The target is a cyclic nucleotide-binding domain-containing protein from a Verrucomicrobiota bacterium.

Target sequence: MTIPFPIRTLQVERRAAPVAHEDYDEARTVLREEPLFECLSDAQIDNLVKEARLNYFGRGERVIQEGAEGASMFVLLRGAARVWVSKNGTSIPVATLSAGDCFGEMSLLTGESRTATVQAESDCYVLEIGKPVMADVIRDSPDCLERLSELLARRKLENEGALKEAASLALNQRKEREYTATFLHRLRTFFEL

Starting nanobody, numbered sequentially along the chain: EVQLVESGGGLVQPGGSLRLSCAASGVTISKYTVGWFRQAPGKGREFVATHISRRGTSRTNYADSVKGRFTISRDNAGNSVYLQMNSLRAEDTAVYYCLFKRLDGSATNPASQYWGQGTQVTVSS

Predicted complex (target, then binder):
Amino acid sequence: MTIPFPIRTLQVERRAAPVAHEDYDEARTVLREEPLFECLSDAQIDNLVKEARLNYFGRGERVIQEGAEGASMFVLLRGAARVWVSKNGTSIPVATLSAGDCFGEMSLLTGESRTATVQAESDCYVLEIGKPVMADVIRDSPDCLERLSELLARRKLENEGALKEAASLALNQRKEREYTATFLHRLRTFFEL
Amino acid sequence: EVQLVESGGGLVQPGGSLRLSCAASGVTISKYTVGWFRQAPGKGREFVATHISRRGTSRTNYADSVKGRFTISRDNAGNSVYLQMNSLRAEDTAVYYCLFKRLDGSATNPASQYWGQGTQVTVSS
């Protein structure tokens, strides 16, 4: 009658797996609504779902470790996670993630190491989109590069601005233009456009 | 200036109900994921519920501990978010915070998130 509690927990080996039929519509909906993918067609979103991997993380497990190399971005499908950064030798909680949130995209697209640790606060189901999958999608939608570059530039500036609130408007506008050009160049180089 | 003000907390007996409200100013909540978190004494902040509304559709997500008992909703015209809490239990005792996260911001960036000051919910006999 009652399934022994430890058997389910211990016998489930975590593996990134294709998105199963029963999770497809939820994954598609979450990816369709992600701003990074706003310019993708419905067919391209379907291809993302088909190529994405679904992974499970239990409470306390780390999805991303600060300082590690990473070639994937992630979308939290279910659950909640906490974001930590090291500052002066101390881990500081800086943000909370919930269903629908995207993370890891900056490391994927810039090649920089992970700038934060993401740790599950509950059971989490997380979509993983690797660099090859993202590369194929972006190659198929080169007309989206400028919008993607602008979004990435804004996110980069926001990351820096959270720690440097006193920066002038003129400096921020110059940085945004510089980052946009940088990301446009990186995306064109990465995707041979 | 962005301000989020929670209200509706209080003392209630087990099995009772409360409705929390979070009124926002300085932002248009339709551009945000909205949610509720809670923090019990001596514990970390815990996820409760989120609500996304985009292109005329909406999605909700709940912590397992509150599914079936709590309902999140929003009123974009009134710039407010709500948490209906039914069948309250002692373990629901906490300070409840509303959270707004920009849809187009980086989810890992504290500057893309706004928190309210919290409202106390106490479930006790």

All structures and outcomes here are computed predictions, not experimental measurements.

## Variant 1: S106T

The modelled interface after S106T is more stable, and this variant becomes the reference. In the binder's CDR3, Ser106 rests against target Arg155, whereas Thr106 hydrogen-bonds to Glu158 on the same helix. The added methyl may hold the hydroxyl in a more useful orientation. Elsewhere, binder Arg45 gains a salt bridge to target Glu121, while binder Arg54 loses one to Glu38.

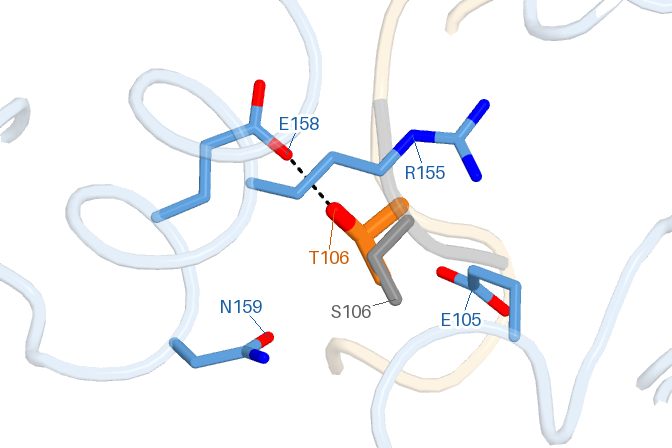
S106T, with the old side chain in gray, the new one in orange and target Glu105, Arg155, Glu158 and Asn159 in blue. These views use one predicted model apiece and draw its polar contacts as dashes; the discussion ignores those that don't recur across predictions.

## Variant 2: K101H

For K101H, the predicted verdict is strongly destabilizing. Lys101 in CDR3 forms a salt bridge with the target's Asp101 and a hydrogen bond with its Ser98. With histidine, the binder has no reliable placement on the target. Shorter and mostly uncharged, histidine probably cannot replace that ion pair.

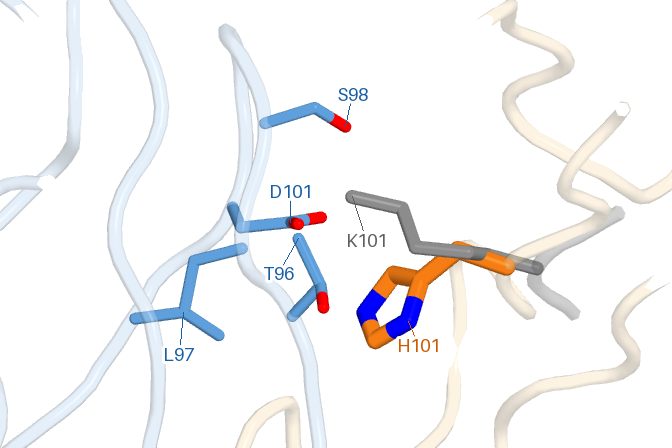
K101H beside target Thr96, Leu97, Ser98 and Asp101.

## Variant 3: R59I + D104M

Introduced into the reference, R59I + D104M is predicted to loosen binding greatly. Binder Arg59, in CDR2, pairs with target Glu26 and lies against Thr29, while Asp104 in CDR3 only grazes target Glu158. The variant has no dependable bound structure. Losing a positive charge beside an acidic stretch is a plausible cause, but the two mutations cannot be separated.

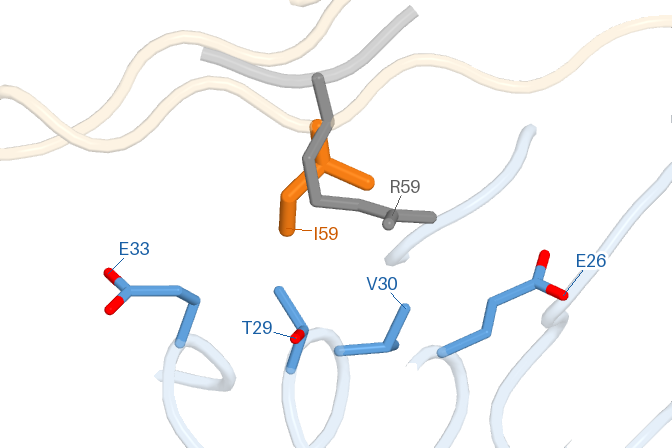
R59I beside target Glu26, Thr29, Val30 and Glu33.

## Variant 4: R59V + A107W

The computed binding call for R59V + A107W is a large loss. Valine cannot keep binder Arg59's salt bridge to target Glu26, and tryptophan puts a bulky ring where the small CDR3 residue Ala107 meets target Asp101. Lost charge, crowding or both could explain why no convincing complex forms.

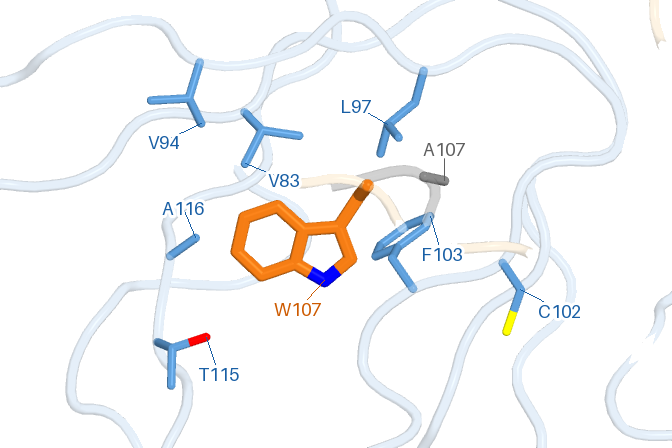
A107W among target Val83, Val94, Leu97, Cys102 and Phe103.

## Variant 5: T106S + T108V

After T106S + T108V, the modelled interface is less stable. Binder position 106 gives up its hydrogen bond to target Glu158 and returns to leaning on Arg155. Nearby in CDR3, Val108 keeps threonine's contact with target Val83 and also reaches Phe103, a reasonable setting for a nonpolar group. Undoing S106T probably contributes to the decline, leaving valine's own effect uncertain.

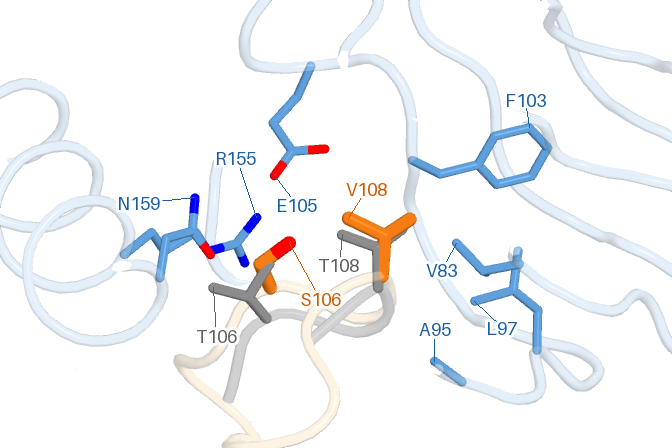
T106S + T108V near target Val83, Phe103, Arg155 and Asn159.

## Variant 6: K101R

K101R is predicted to be strongly destabilizing. Like lysine, the binder's arginine forms a salt bridge with target Asp101, but it hydrogen-bonds to the Thr96 backbone instead of Ser98. In the framework, Phe37 loses target Ala80, and Arg45 loses its bonds to target Thr96 and Glu121. Charge alone appears insufficient here: the broader guanidinium group may disturb how the binder sits.

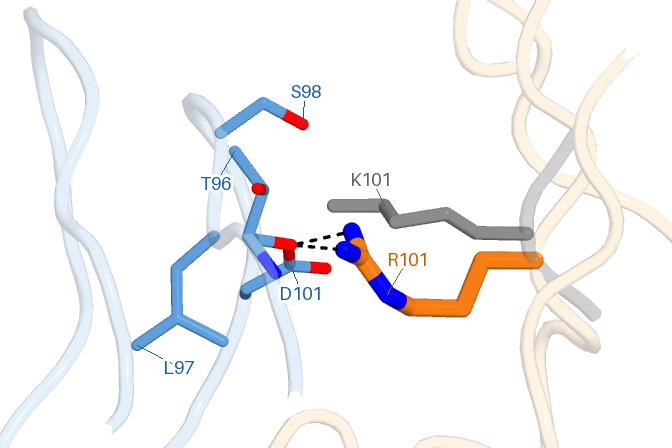
K101R beside target Thr96, Leu97, Ser98 and Asp101.

## Variant 7: R55Y + P110N

Adding R55Y + P110N greatly weakens predicted binding. Arg55 in CDR2 makes only glancing contact with target Glu38, while Pro110 in CDR3 sits against target Val94. The variant cannot be placed with confidence. Asparagine removes both a nonpolar contact and proline's backbone constraint, a plausible cost, though the tyrosine may also matter.

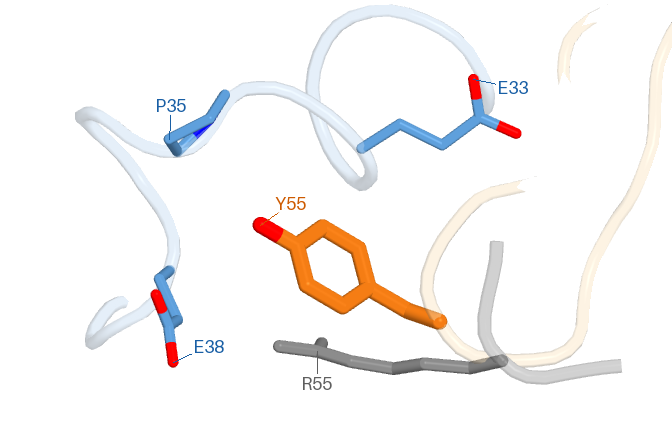
R55Y laid onto the reference's pose, near target Glu33, Pro35 and Glu38.

## Variant 8: N109R

The prediction for N109R is a large loss. Asn109 in CDR3 hydrogen-bonds to the backbone of target Glu158, and with arginine the binding mode becomes uncertain. A backbone partner sets a fairly strict distance, which probably suits a short amide better than a long, charged side chain.

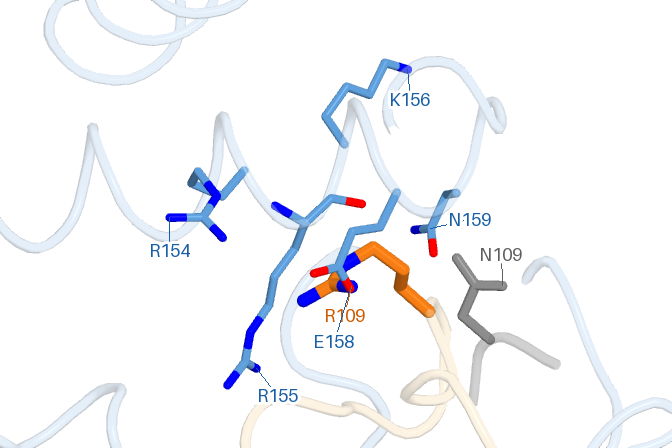
N109R laid onto the reference's pose, near target Arg155, Glu158 and Asn159.

## Variant 9: T106S + P110E

The interface after T106S + P110E is expected to be far less stable. The mutations replace the binder's Thr106, bonded to target Glu158, and Pro110, seated on target Val94, and no credible arrangement emerges. Earlier designs dock with Ser106, so suspicion falls mainly on glutamate, a flexible, charged residue facing a nonpolar one.

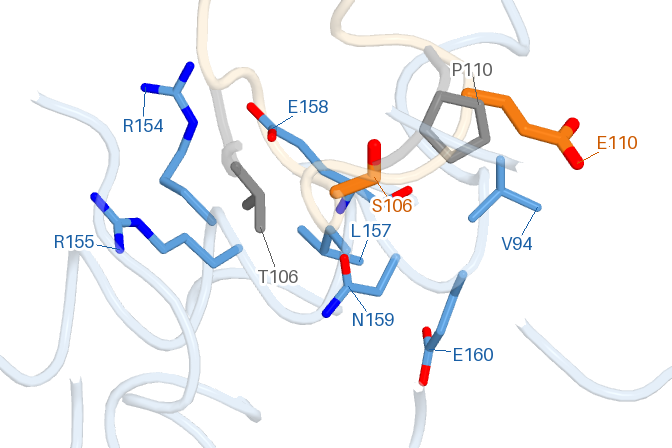
T106S + P110E laid onto the reference's pose, near target Val94, Arg155 and Glu158.

## Variant 10: P110F + Q113M

The computed verdict on P110F + Q113M is strongly destabilizing, with no trustworthy bound structure. Phenylalanine is nonpolar but much larger than the proline that meets target Val94. Gln113, also in CDR3, lies along target Ala95 and hydrogen-bonds to the Thr96 backbone, a bond methionine cannot reproduce. Either mutation could upset the fit along this strand.

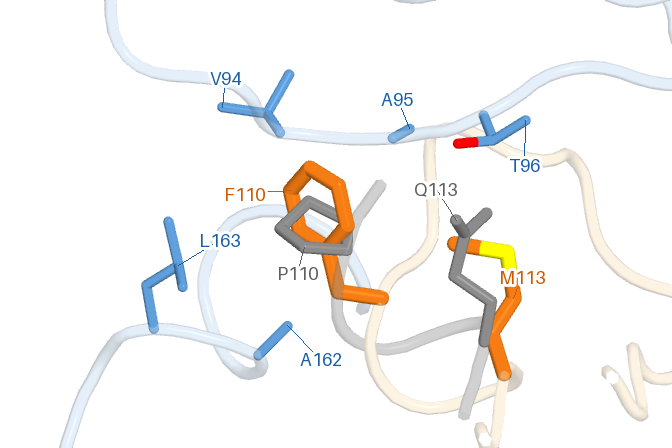
P110F + Q113M beside target Val94, Ala95 and Thr96.

## Variant 11: L99A

In the reference, L99A is predicted to loosen binding sharply. Leu99 in CDR3 only brushes target Thr96, and alanine makes no lasting contact. That small difference hardly explains the result. Binder Phe37 also loses target Ala80 and binder Arg45 loses its hydrogen bond to Thr96, so leucine's bulk may support the surrounding binding surface.

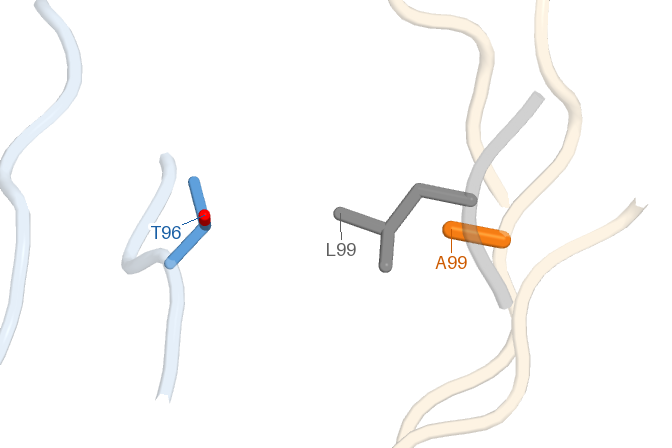
L99A beside target Thr96.

## Variant 12: T108S

The predicted call for T108S is a large loss. Both side chains touch target Val83, so the contacts do not explain it. Threonine's methyl may fill space or steady CDR3. This would fit the milder decline of the variant carrying valine, which is also branched.

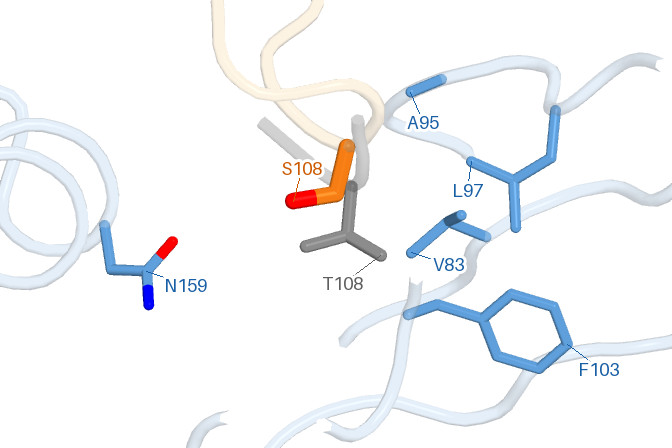
T108S near target Val83, Ala95, Leu97 and Phe103.

## Variant 13: D104N + A111M

With D104N + A111M, the modelled interface is much less stable. In CDR3, Asn104 trades aspartate's faint contact with target Glu158 for a hydrogen bond to Arg155. Met111 skims target Asn159, where alanine skimmed Lys164. The binder shifts, gaining hydrogen bonds through Thr106 but losing framework contacts with target Ala80 and Thr96. The new bonds apparently do not make up for the displacement, which cannot be assigned to either mutation.

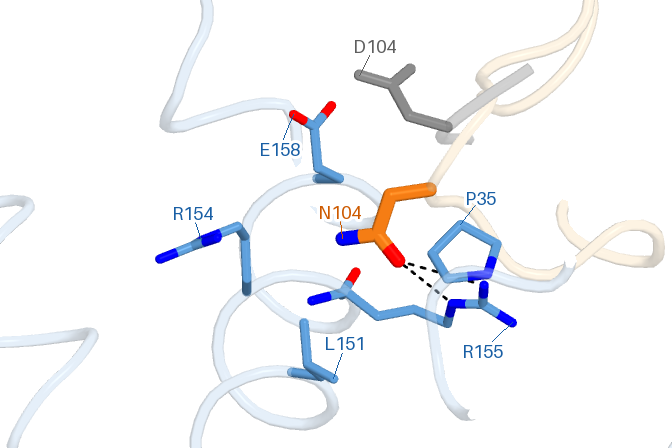
D104N near target Arg154, Arg155 and Glu158.

## Variant 14: I52R + R54K

I52R + R54K is predicted to stabilize binding, and this variant becomes the reference. In CDR2, Ile52 is only just in contact with target Glu33 and Ala99, whereas Arg52 forms a salt bridge with Glu33 and lies against Gly100. Lys54 rests on Glu33 as arginine did. The new ion pair is a likely explanation, although neither mutation is tested alone.

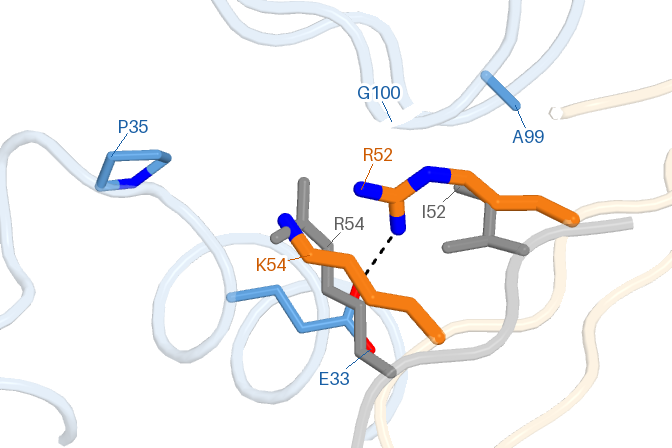
I52R + R54K near target Glu33, Pro35, Ala99 and Gly100.

## Variant 15: R102D + A107P

Added to the reference, R102D + A107P tightens predicted binding, and both mutations are carried forward. Binder position 102 has no persistent target contact before or after, and Pro107 touches target Asp101 as alanine did. Binder Thr106 gains contact with target Arg155. Proline may stiffen CDR3 in a suitable shape, or the charge reversal may help indirectly, but the contacts do not settle this.

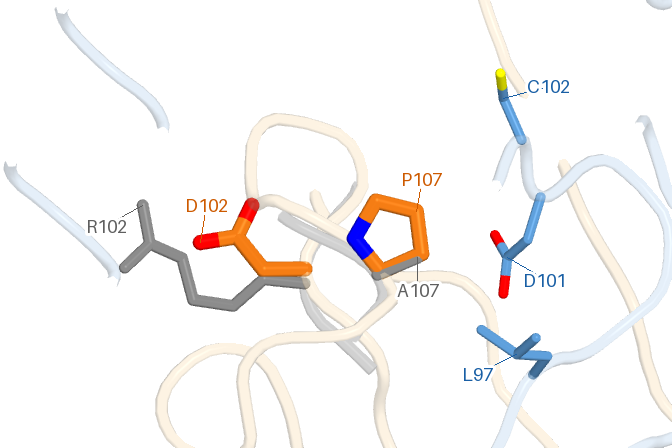
R102D + A107P near target Leu97, Asp101 and Cys102.

## Variant 16: L99V + N109Y

The computed call for L99V + N109Y is a large loss, and the binder's placement becomes unreliable. Valine shortens binder Leu99, which now sits against target Thr96. Tyrosine replaces the compact amide of Asn109 that bonds to the target's Glu158 backbone. Both positions are sensitive when mutated alone, so either could be responsible.

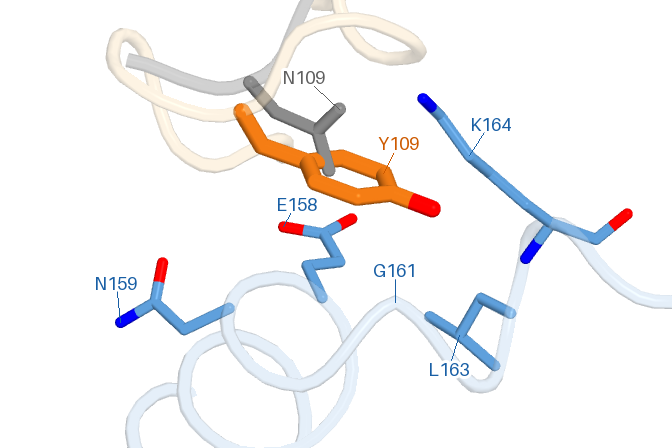
N109Y near target Glu158, Asn159, Leu163 and Lys164.

## The resulting design

The best design carries I52R + R54K + R102D + S106T + A107P. It is predicted to bind far better than the starting nanobody, with a confidently modelled interface.

Final sequence: EVQLVESGGGLVQPGGSLRLSCAASGVTISKYTVGWFRQAPGKGREFVATHRSKRGTSRTNYADSVKGRFTISRDNAGNSVYLQMNSLRAEDTAVYYCLFKDLDGTPTNPASQYWGQGTQVTVSS

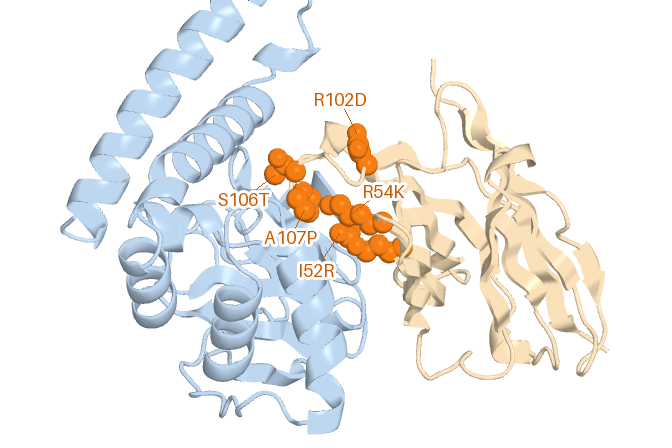
The whole final complex, with the target in pale blue, the binder in pale orange and side chains that differ from the start as orange spheres.

## What the predictions favor

The core of the site is the target strand from Val94 to Leu97, together with nearby Asp101. The predictions favor lysine at binder position 101 to pair with that aspartate; neither histidine nor arginine substitutes. Along the strand, they favor a compact Pro110, a hydrogen-bonding Gln113 and leucine's bulk at 99, although the first two are only mutated in pairs. Framework Phe37, Phe47 and Trp115 cover the target around Ala80 and Thr96, and binder Arg45 reaches Thr96 and Glu121.

At the target helix bearing Arg155 and Glu158, short polar side chains do best, namely the binder's Thr106 and Asn109. Between them, the small, rigid Pro107 is accommodated, and Thr108 is preferred to serine. Target Glu33 appears to favor positive CDR2 residues, with Arg52 and Arg59 forming salt bridges in the final model and Lys54 alongside.

The models argue against long or aromatic side chains at binder positions 107, 109 and 110, against trimming Leu99 or Thr108, and against nonpolar replacements for binder Arg59, though much of this evidence comes from paired mutations. They also disfavor variants that gain local contacts while the framework loses its hold on the target.